The starting design is a 113-residue nanobody (VHH) against a DUF943 family protein from Citrobacter, and it has no well-defined position on that target. All structures and effects on binding described here come from prediction, with no laboratory measurement behind them. Residues are numbered sequentially along each chain, not by an antibody scheme.

Target sequence: MRKYALFISSLFLLSPLAFYGWFVLTSGEHHYKRDDIFSYWLYTPDTLKIIPLISEDIDYNYDYDLDEQRTLVIITWHHVKDVAEKKTVLRDFLQQLGSSIKYDCLWIYHDPNDFSSNYHRYCVYQKSDILELEFVERVK

Starting design: DVQLQASGGGSVQAGGSLRLSCVASQNVDSFRYTGWYRQVPGSQRERVALIHRDNPFYAGSVEGRFTISRDNAKNSIYLQMNNLKPEDSAVYYCRAYRGGSYWGQGTQVTVSS

Predicted starting complex, target first:
């Protein structure tokens, strides 16, 4: 009884710290690489984990805007060979996720009849031999 | 540190127009996004317009009446407000975002019926 009471009391004391730690970890901007397994698991949306290999020089940037309750994740591939071909690979990937592609962006709506219900947006950008895939999630 | 100076507010009759300006102390193209927000006393601040990667986005209540724009040479963002309504009356704040928020001091817009 006494050792279980101490263990249970420790769990209650750790709960506010656990919530605070989670809040700190999931707020603000975080840069990471694919070999950072914890950051990759924590910050990378599942739909972005199945993207085909574009180049080996990959960077990730996660940013959560507390004022907007908006998640932004950017994958950047550097030194892309055959950039026009690889951009087509990314565009084809987006077409597998949904059909509403305009301006190299896929728009996913919570209610397809209400454009203000935009839930997710995926955009492909090119700059010289760099490709970016930008993910934006709206919670509200 | 980034400083934003908002201006251009004032009083106008319903149906009138105003243009808000916000001057940044750094290049406005260095921010992830920039925008305009408004707040009526006793309410939460709400997004009015946003520029993200050169694309504008608007709240449904102002779409078609308001236009957001950016002038990188002047480090400024603008909000052209046309066909103003009494419900548009609020303090308008400009915002720049880069890993965190930078807010302007606000400018009062009052629309009388």
């Amino acid at each position: 009884m006494r050792k279980y009471a101490l263990f249970i009391s420790s769990l209650f004391l750790l709960s506010p710290l656990a919530f605070y730690g989670w809040f700190v970890l999931t707020s603000g901007e975080h840069h990471y690489k694919r070999d950072d397994i914890f950051s990759y698991w924590l910050y990378t949306p599942d739909t972005l984990k199945i993207i085909p290999l574009i180049s080996e020089d990959i960077d990730y940037n996660y940013d959560y805007d507390l004022d907007e309750q908006r998640t932004l994740v950017i994958i950047t591939w550097h030194h892309v060979k055959d950039v026009a071909e690889k951009k087509t690979v990314l565009r084809d990937f987006l077409q597998q996720l949904g059909s509403s592609i305009k301006y190299d962006c896929l728009w996913i709506y919570h209610d397809p009849n209400d454009f203000s219900s935009n839930y997710h947006r995926y955009c492909v950008y090119q700059k010289s031999d760099i490709l970016e895939l930008e993910f934006v999630e709206r919670v509200k | 540190d980034v400083q934003l100076q908002a201006s251009g507010g004032g009083s106008v009759q319903a149906g009138g127009s105003l243009r808000l300006s916000c001057v940044a102390s750094q290049n406005v193209d260095s921010f992830r996004y920039t925008g305009w927000y408004r707040q009526v006393p006793g309410s939460q601040r709400e997004r009015v317009a946003l520029i993200h990667r050169d694309n504008p986005f608007y709240a449904g209540s102002v779409e078609g009446r308001f236009t957001i724009s950016r002038d990188n040479a002047k480090n400024s963002i603008y909000l052209q407000m046309n066909n103003l309504k009494p419900e548009d009356s609020a303090v308008y704040y400009c915002r720049a975002y880069r890993g965190g928020s930078y807010w302007g001091q606000g400018t009062q817009v009052t629309v009388s019926s």

Each trial modifies the parent, meaning the best design up to that point, and is compared with it. Substitutions are always in the binder.

Trial 1 makes R32->G in CDR1, removing a long, positive side chain whose partners are unknown. For binding to the target, the substitution is predicted to be detrimental. The variant has no reliable placement either, so contacts cannot explain the loss.

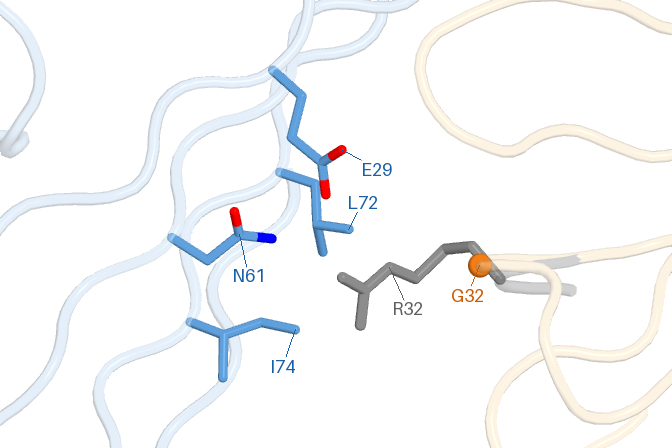
R32->G with target E29, N61, L72 and I74; in the close-ups the old side chain is gray, the new one orange and target residues blue. The close-ups each come from a single predicted structure, whose polar contacts are dashed; the text follows the consensus of the predictions, so the two can differ.

Trial 2 combines R53->Y in CDR2 with Y97->S in CDR3, neither of which has an established contact. The pair probably leaves the binder holding the target less tightly, according to the prediction. Its position remains uncertain, and the two effects cannot be separated.

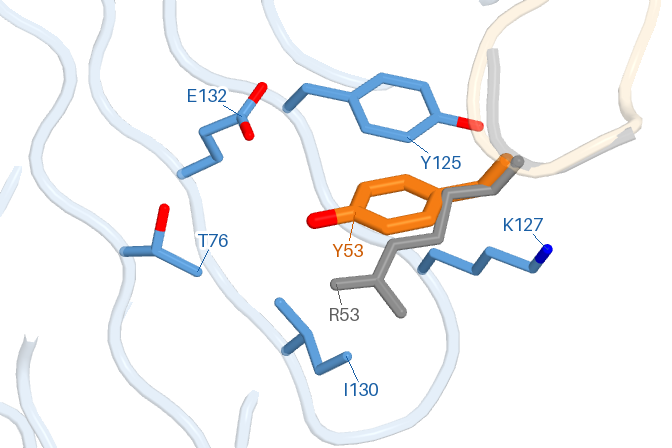
R53->Y with target Y125, K127 and E132, the old binder laid onto the new pose.

Trial 3 makes S101->I, replacing a small polar CDR3 residue with a branched hydrophobic one. The substitution is predicted to compromise affinity. Neither residue can be assigned a partner, so the cause is open.

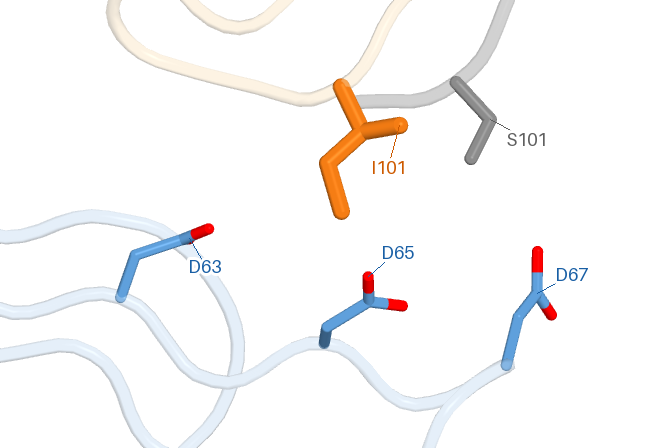
S101->I with target D63, D65 and D67.

Trial 4 reverses a charge in CDR2 with R53->D. For binding, the reversal is computed to be detrimental. The binder still does not settle anywhere, though the result hints that this position prefers a positive side chain to a negative one.

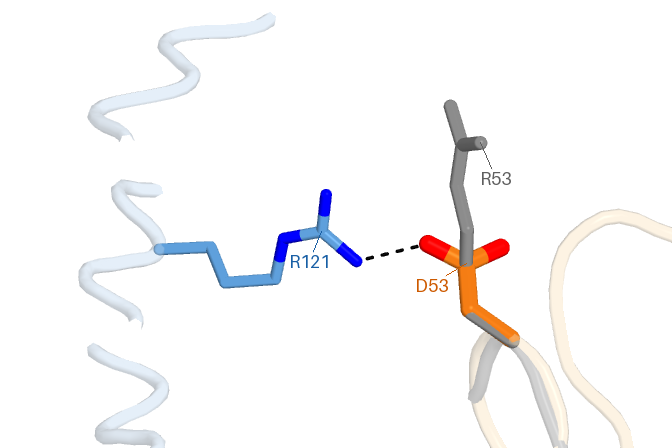
R53->D with target R121, the old binder laid onto the new pose.

Trial 5 takes R53->Y and Y97->S again and adds S101->A. Together they are expected to leave the binder holding about as tightly as the parent. The alanine may offset the cost seen in trial 2, but there is no dependable structure to show how. The starting design remains the parent.

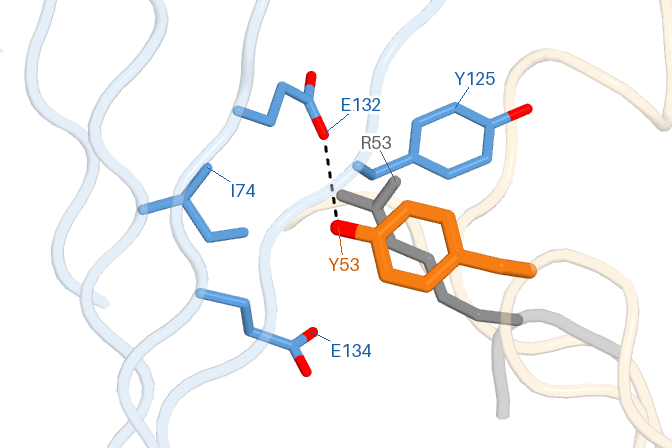
R53->Y with target I74, Y125, E132 and E134.

Trial 6 pairs R32->Y in CDR1 with H52->E in CDR2, two positions with no known partners so far. These substitutions boost predicted affinity, and the binder takes up a definite position. Y32 hydrogen-bonds to target E29 and N61 and rests against E29, D63 and L72, while E52 forms salt bridges with target R70 and R121.

A tyrosine can cover hydrophobic surface while bonding to the polar groups around it, and a glutamate complements the arginines. Either may be the anchor, since they are not tried separately. Both carry forward.

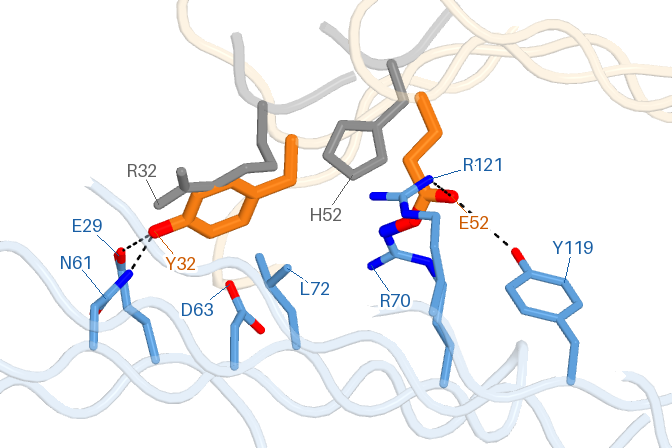
R32->Y and H52->E with target E29, N61, D63, R70, L72 and R121.

Trial 7 makes P56->I in CDR2, where the proline has no lasting contact with the target. For binding, this is predicted to be neutral. The isoleucine finds no partner either, and binder Y32 stops packing against target E29 at no evident cost. The parent is unchanged.

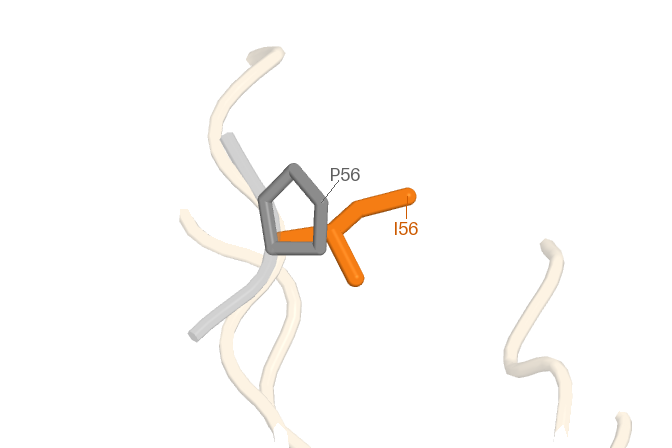
P56->I, with no target residue close enough to draw.

Trial 8 makes F57->A, removing a CDR2 ring that lies against target W107. The modelled binder probably holds just as tightly. The alanine no longer reaches the target, which suggests that the aromatic contact contributes little. The substitution is not kept at this point.

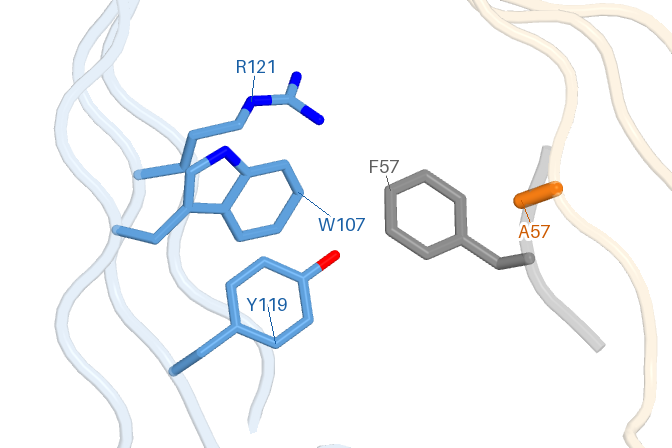
F57->A with target W107, Y119 and R121.

Trial 9 makes Y33->P in CDR1. The tyrosine hydrogen-bonds to target D65 and packs against D65 and R70. The substitution severely compromises predicted affinity, and the binder loses its defined position. Proline removes the aromatic ring, restricts the backbone and has no amide hydrogen to donate, so it may also displace the neighboring Y32.

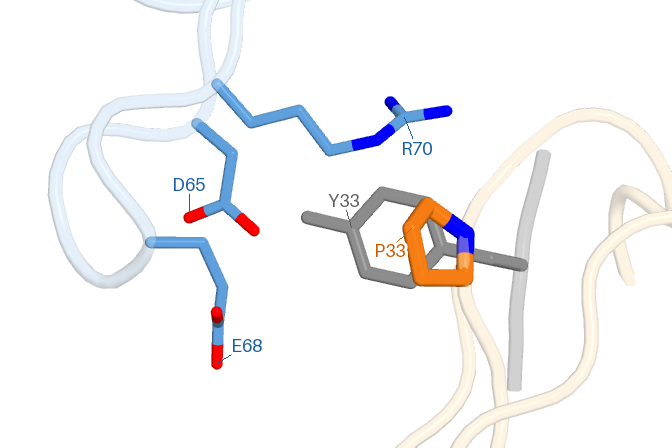
Y33->P with target D65, E68 and R70, the variant laid onto the earlier design's pose.

Trial 10 combines L50->E and F57->A in CDR2 with S101->G in CDR3. L50 has no persistent contact, F57 lies against target W107, and S101 only grazes target D67. For binding, the set is predicted to be beneficial, and all three carry forward.

E50 forms a salt bridge with target R70 and a hydrogen bond to target Y119, while A57 and G101 make no stable contact. Binder N55 gains a hydrogen bond to target Y125, and framework residues Y37 and R47 lose their polar links to target E68. The new acid beside R70 is a plausible source of the gain, given that F57->A alone was neutral, but its effect is not separated from that of S101->G.

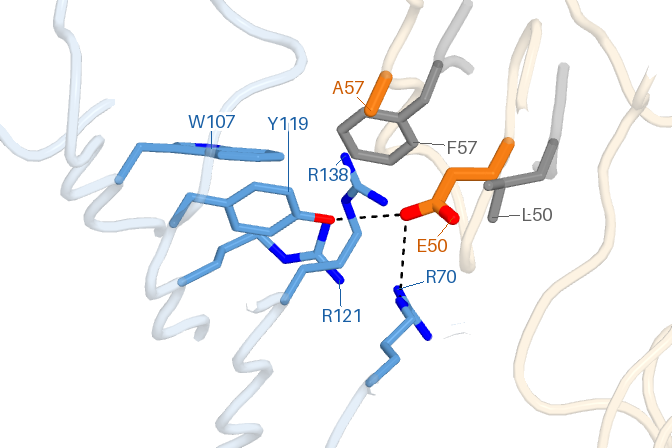
L50->E and F57->A with target R70, W107, Y119, R121 and R138.

Trial 11 makes Y33->F, deleting only a hydroxyl. In this parent the tyrosine packs against target R70 and no longer bonds to D65. The substitution is expected to leave the binder holding more tightly, and it is kept.

F33 retains R70 and also reaches target L72 and V136. Binder Y37 recovers its hydrogen bond to target E68, although binder R47 comes close to the like charge of R70. The ring probably sits more easily against these hydrophobic side chains without a hydroxyl that needs a partner.

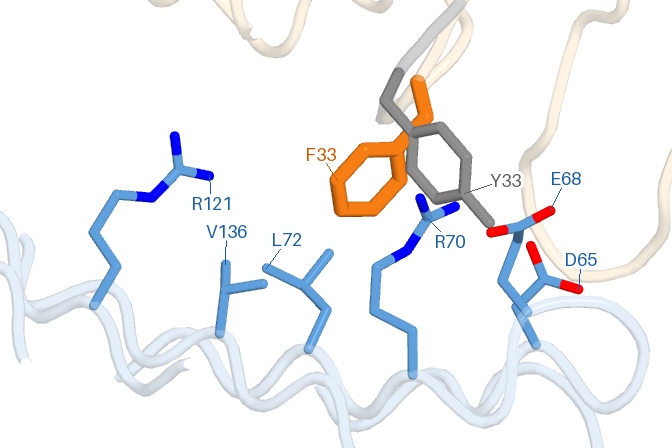
Y33->F with target D65, R70, L72 and V136.

Trial 12 makes G99->P in CDR3, where the glycine backbone hydrogen-bonds to target D63. The substitution is computed to compromise affinity. P99 packs against target E29 and D63, but the backbone bond is gone and the binder shifts. R47 picks up target F115, while Y32 loses its hydrogen bonds to E29 and N61 and its packing on D63. Proline likely cannot reproduce the backbone bonding or shape of glycine, and the disturbance spreads to CDR1.

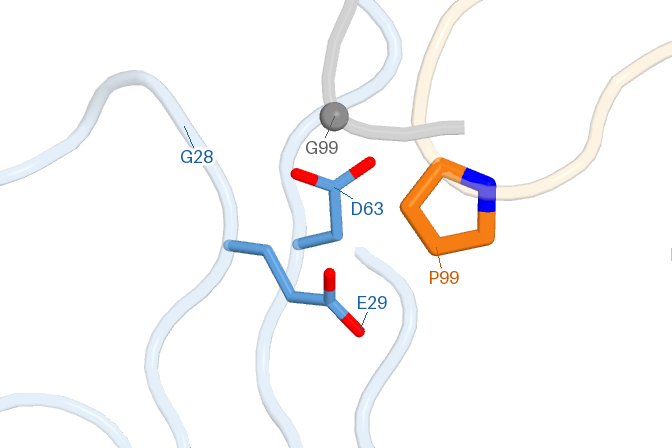
G99->P with target G28, E29 and D63.

Trial 13 makes E52->Y. The glutamate forms a salt bridge with target R121 but also lies near the negative E134. For binding, the substitution is predicted to be detrimental. Y52 packs against both residues and hydrogen-bonds to E134, yet binder F33 loses target L72 and V136, and binder N55 loses its bond to Y125. Relieving the repulsion apparently does not repay the lost salt bridge, and the larger ring may push neighboring contacts apart.

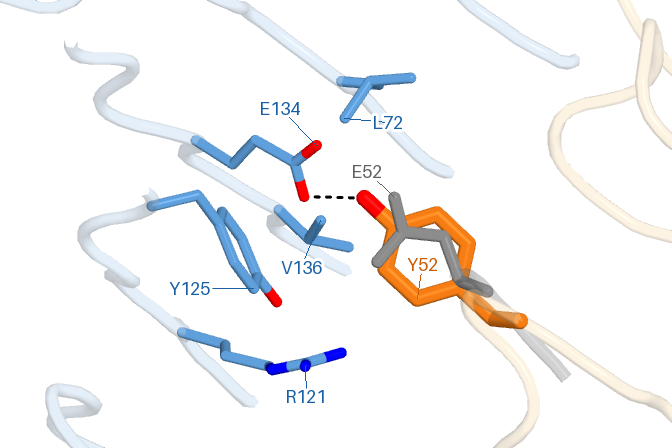
E52->Y with target L72, R121, Y125, E134 and V136.

Trial 14 combines E50->L, R53->Y and Y97->S. E50 pairs with target R70, and R53 lies against target Y125 while forming salt bridges with E132 and E134. Y97 packs against target D63 and D65 and hydrogen-bonds to D63 and the backbone of Y64 and D65.

The set probably leaves the modelled binder holding far less tightly, and its placement becomes unreliable. Charge pairing and hydrogen bonding are removed at several sites at once, so no single substitution can be blamed.

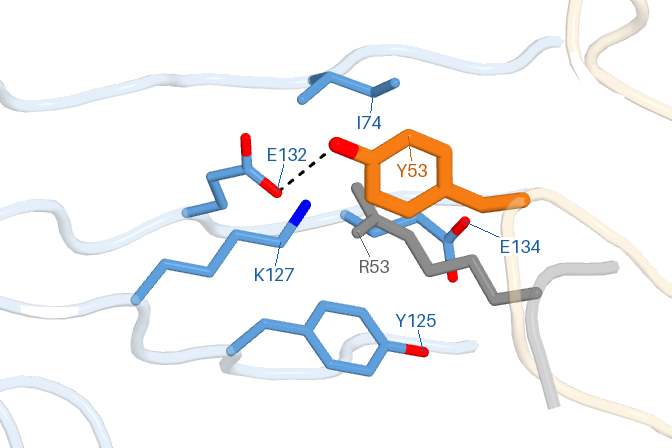
R53->Y with target Y125, K127, E132 and E134.

Trial 15 tries P56->I on the present parent, where the proline again has no lasting target contact. This time the substitution boosts predicted affinity, and it carries forward. I56 still does not engage the target, but the adjacent N55 now packs against target W107, and binder R47 is no longer close to R70. The effect looks indirect, perhaps a freer CDR2 backbone. Since the same change was neutral in trial 7, it seems to depend on the substitutions made in between.

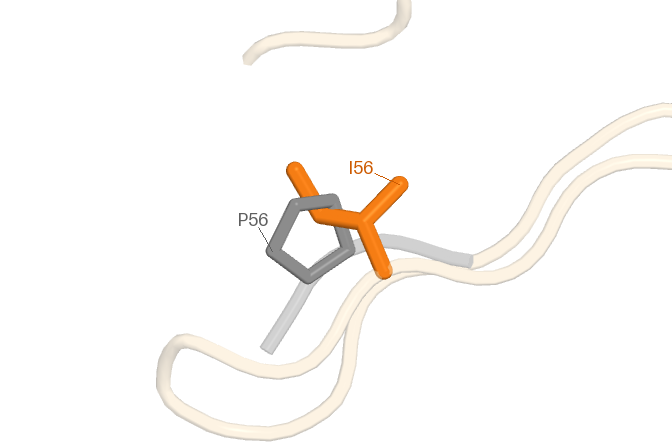
P56->I, with no target residue near enough to be shown.

Trial 16 makes N55->D, adding a charge with little change in shape. The asparagine packs against target W107 and R121 and hydrogen-bonds to Y125. For binding, the substitution is expected to be detrimental.

D55 forms a salt bridge with R121 but gives up the contacts with W107 and Y125. Binder F33 loses L72 and V136, and binder R47 leaves target R138 and approaches R70 again. With binder E52 already paired to R121, another acid may add little, while the neutral amide seems better suited to the aromatic surroundings.

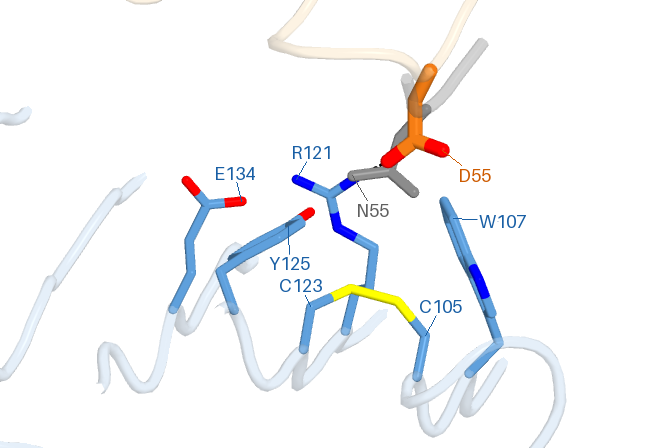
N55->D with target W107, R121, Y125 and E134.

Trial 17 makes A59->G in CDR2, where the alanine just brushes target S116. The prediction is that this leaves the binder holding more tightly, so it is kept. G59 brushes S116 in the same way, and the only new feature is that binder E50 lies near the like charge of target E68. The contacts do not explain the gain.

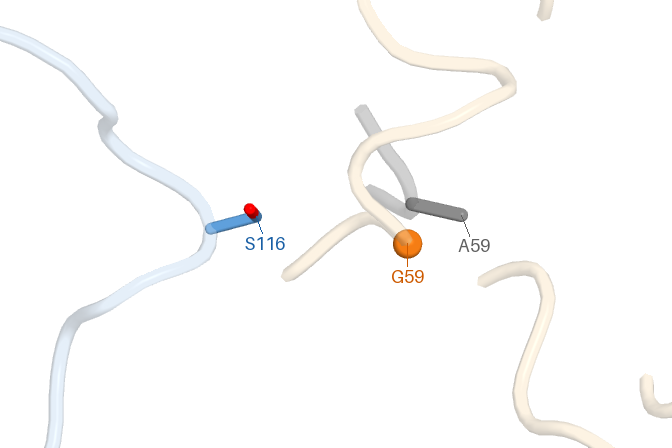
A59->G with target S116.

Trial 18 makes F33->Y, restoring the hydroxyl to a ring that packs against target R70, L72 and V136. The substitution is predicted to compromise affinity, and the parent stays. Y33 keeps only R70. This mirrors trial 11 and supports the inference that the hydroxyl keeps the ring off the hydrophobic patch.

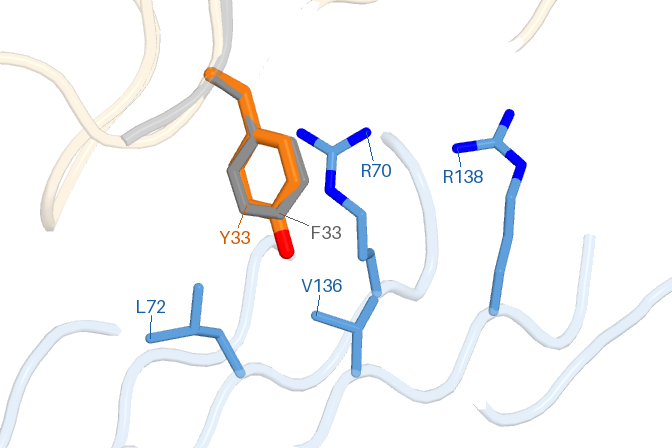
F33->Y with target R70, L72, V136 and R138.

The best design is the one from trial 17, carrying R32->Y, Y33->F, L50->E, H52->E, P56->I, F57->A, A59->G and S101->G. Its predicted binding is far better than that of the starting design, and its interface is modelled with confidence.

Final design: DVQLQASGGGSVQAGGSLRLSCVASQNVDSFYFTGWYRQVPGSQRERVAEIERDNIAYGGSVEGRFTISRDNAKNSIYLQMNNLKPEDSAVYYCRAYRGGGYWGQGTQVTVSS

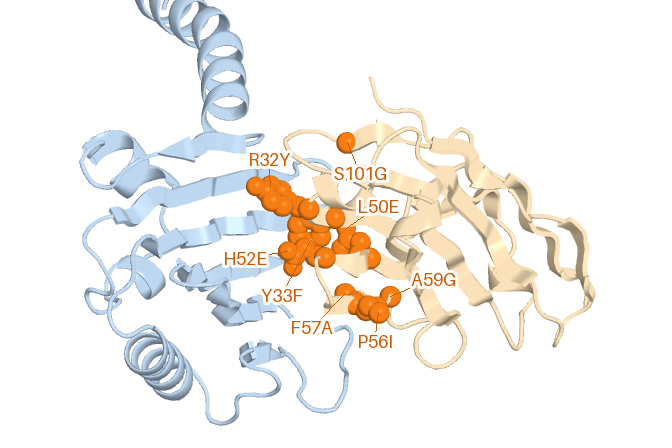
The whole final complex, with the target pale blue, the binder pale orange and side chains that differ from the start as orange spheres.

The predictions favor a binder that lies across the target's strands, covering a small hydrophobic patch and matching the charges around it. CDR1 supplies the aromatics. Binder Y32 packs against target D63, L72 and I74 and hydrogen-bonds to E29 and N61, while position 33 does best with phenylalanine against R70, L72 and V136.

In CDR2, the predictions favor acids at 50 and 52, facing target R70, R138 and R121, together with R53 facing E132 and E134 and a neutral N55 against W107 and Y125. CDR3 meets an acidic stretch of the target: binder R95 pairs with D65 and D67, R98 pairs with E29, and Y97 and the G99 backbone bond to D63. R95 and R98 are never varied, and Y97 only alongside other positions, so their individual importance is inferred from the structure. Positions 56, 57, 59 and 101 make little direct contact, and the best design has isoleucine at 56 and small residues at the others.

The predictions argue against proline at 33 or 99, a hydroxyl on the ring at 33, tyrosine in place of E52, an acid at 55, and giving up E50, R53 and Y97 together. New contacts at a substituted position repeatedly fail to pay when they cost Y32 or F33 its hold on the target.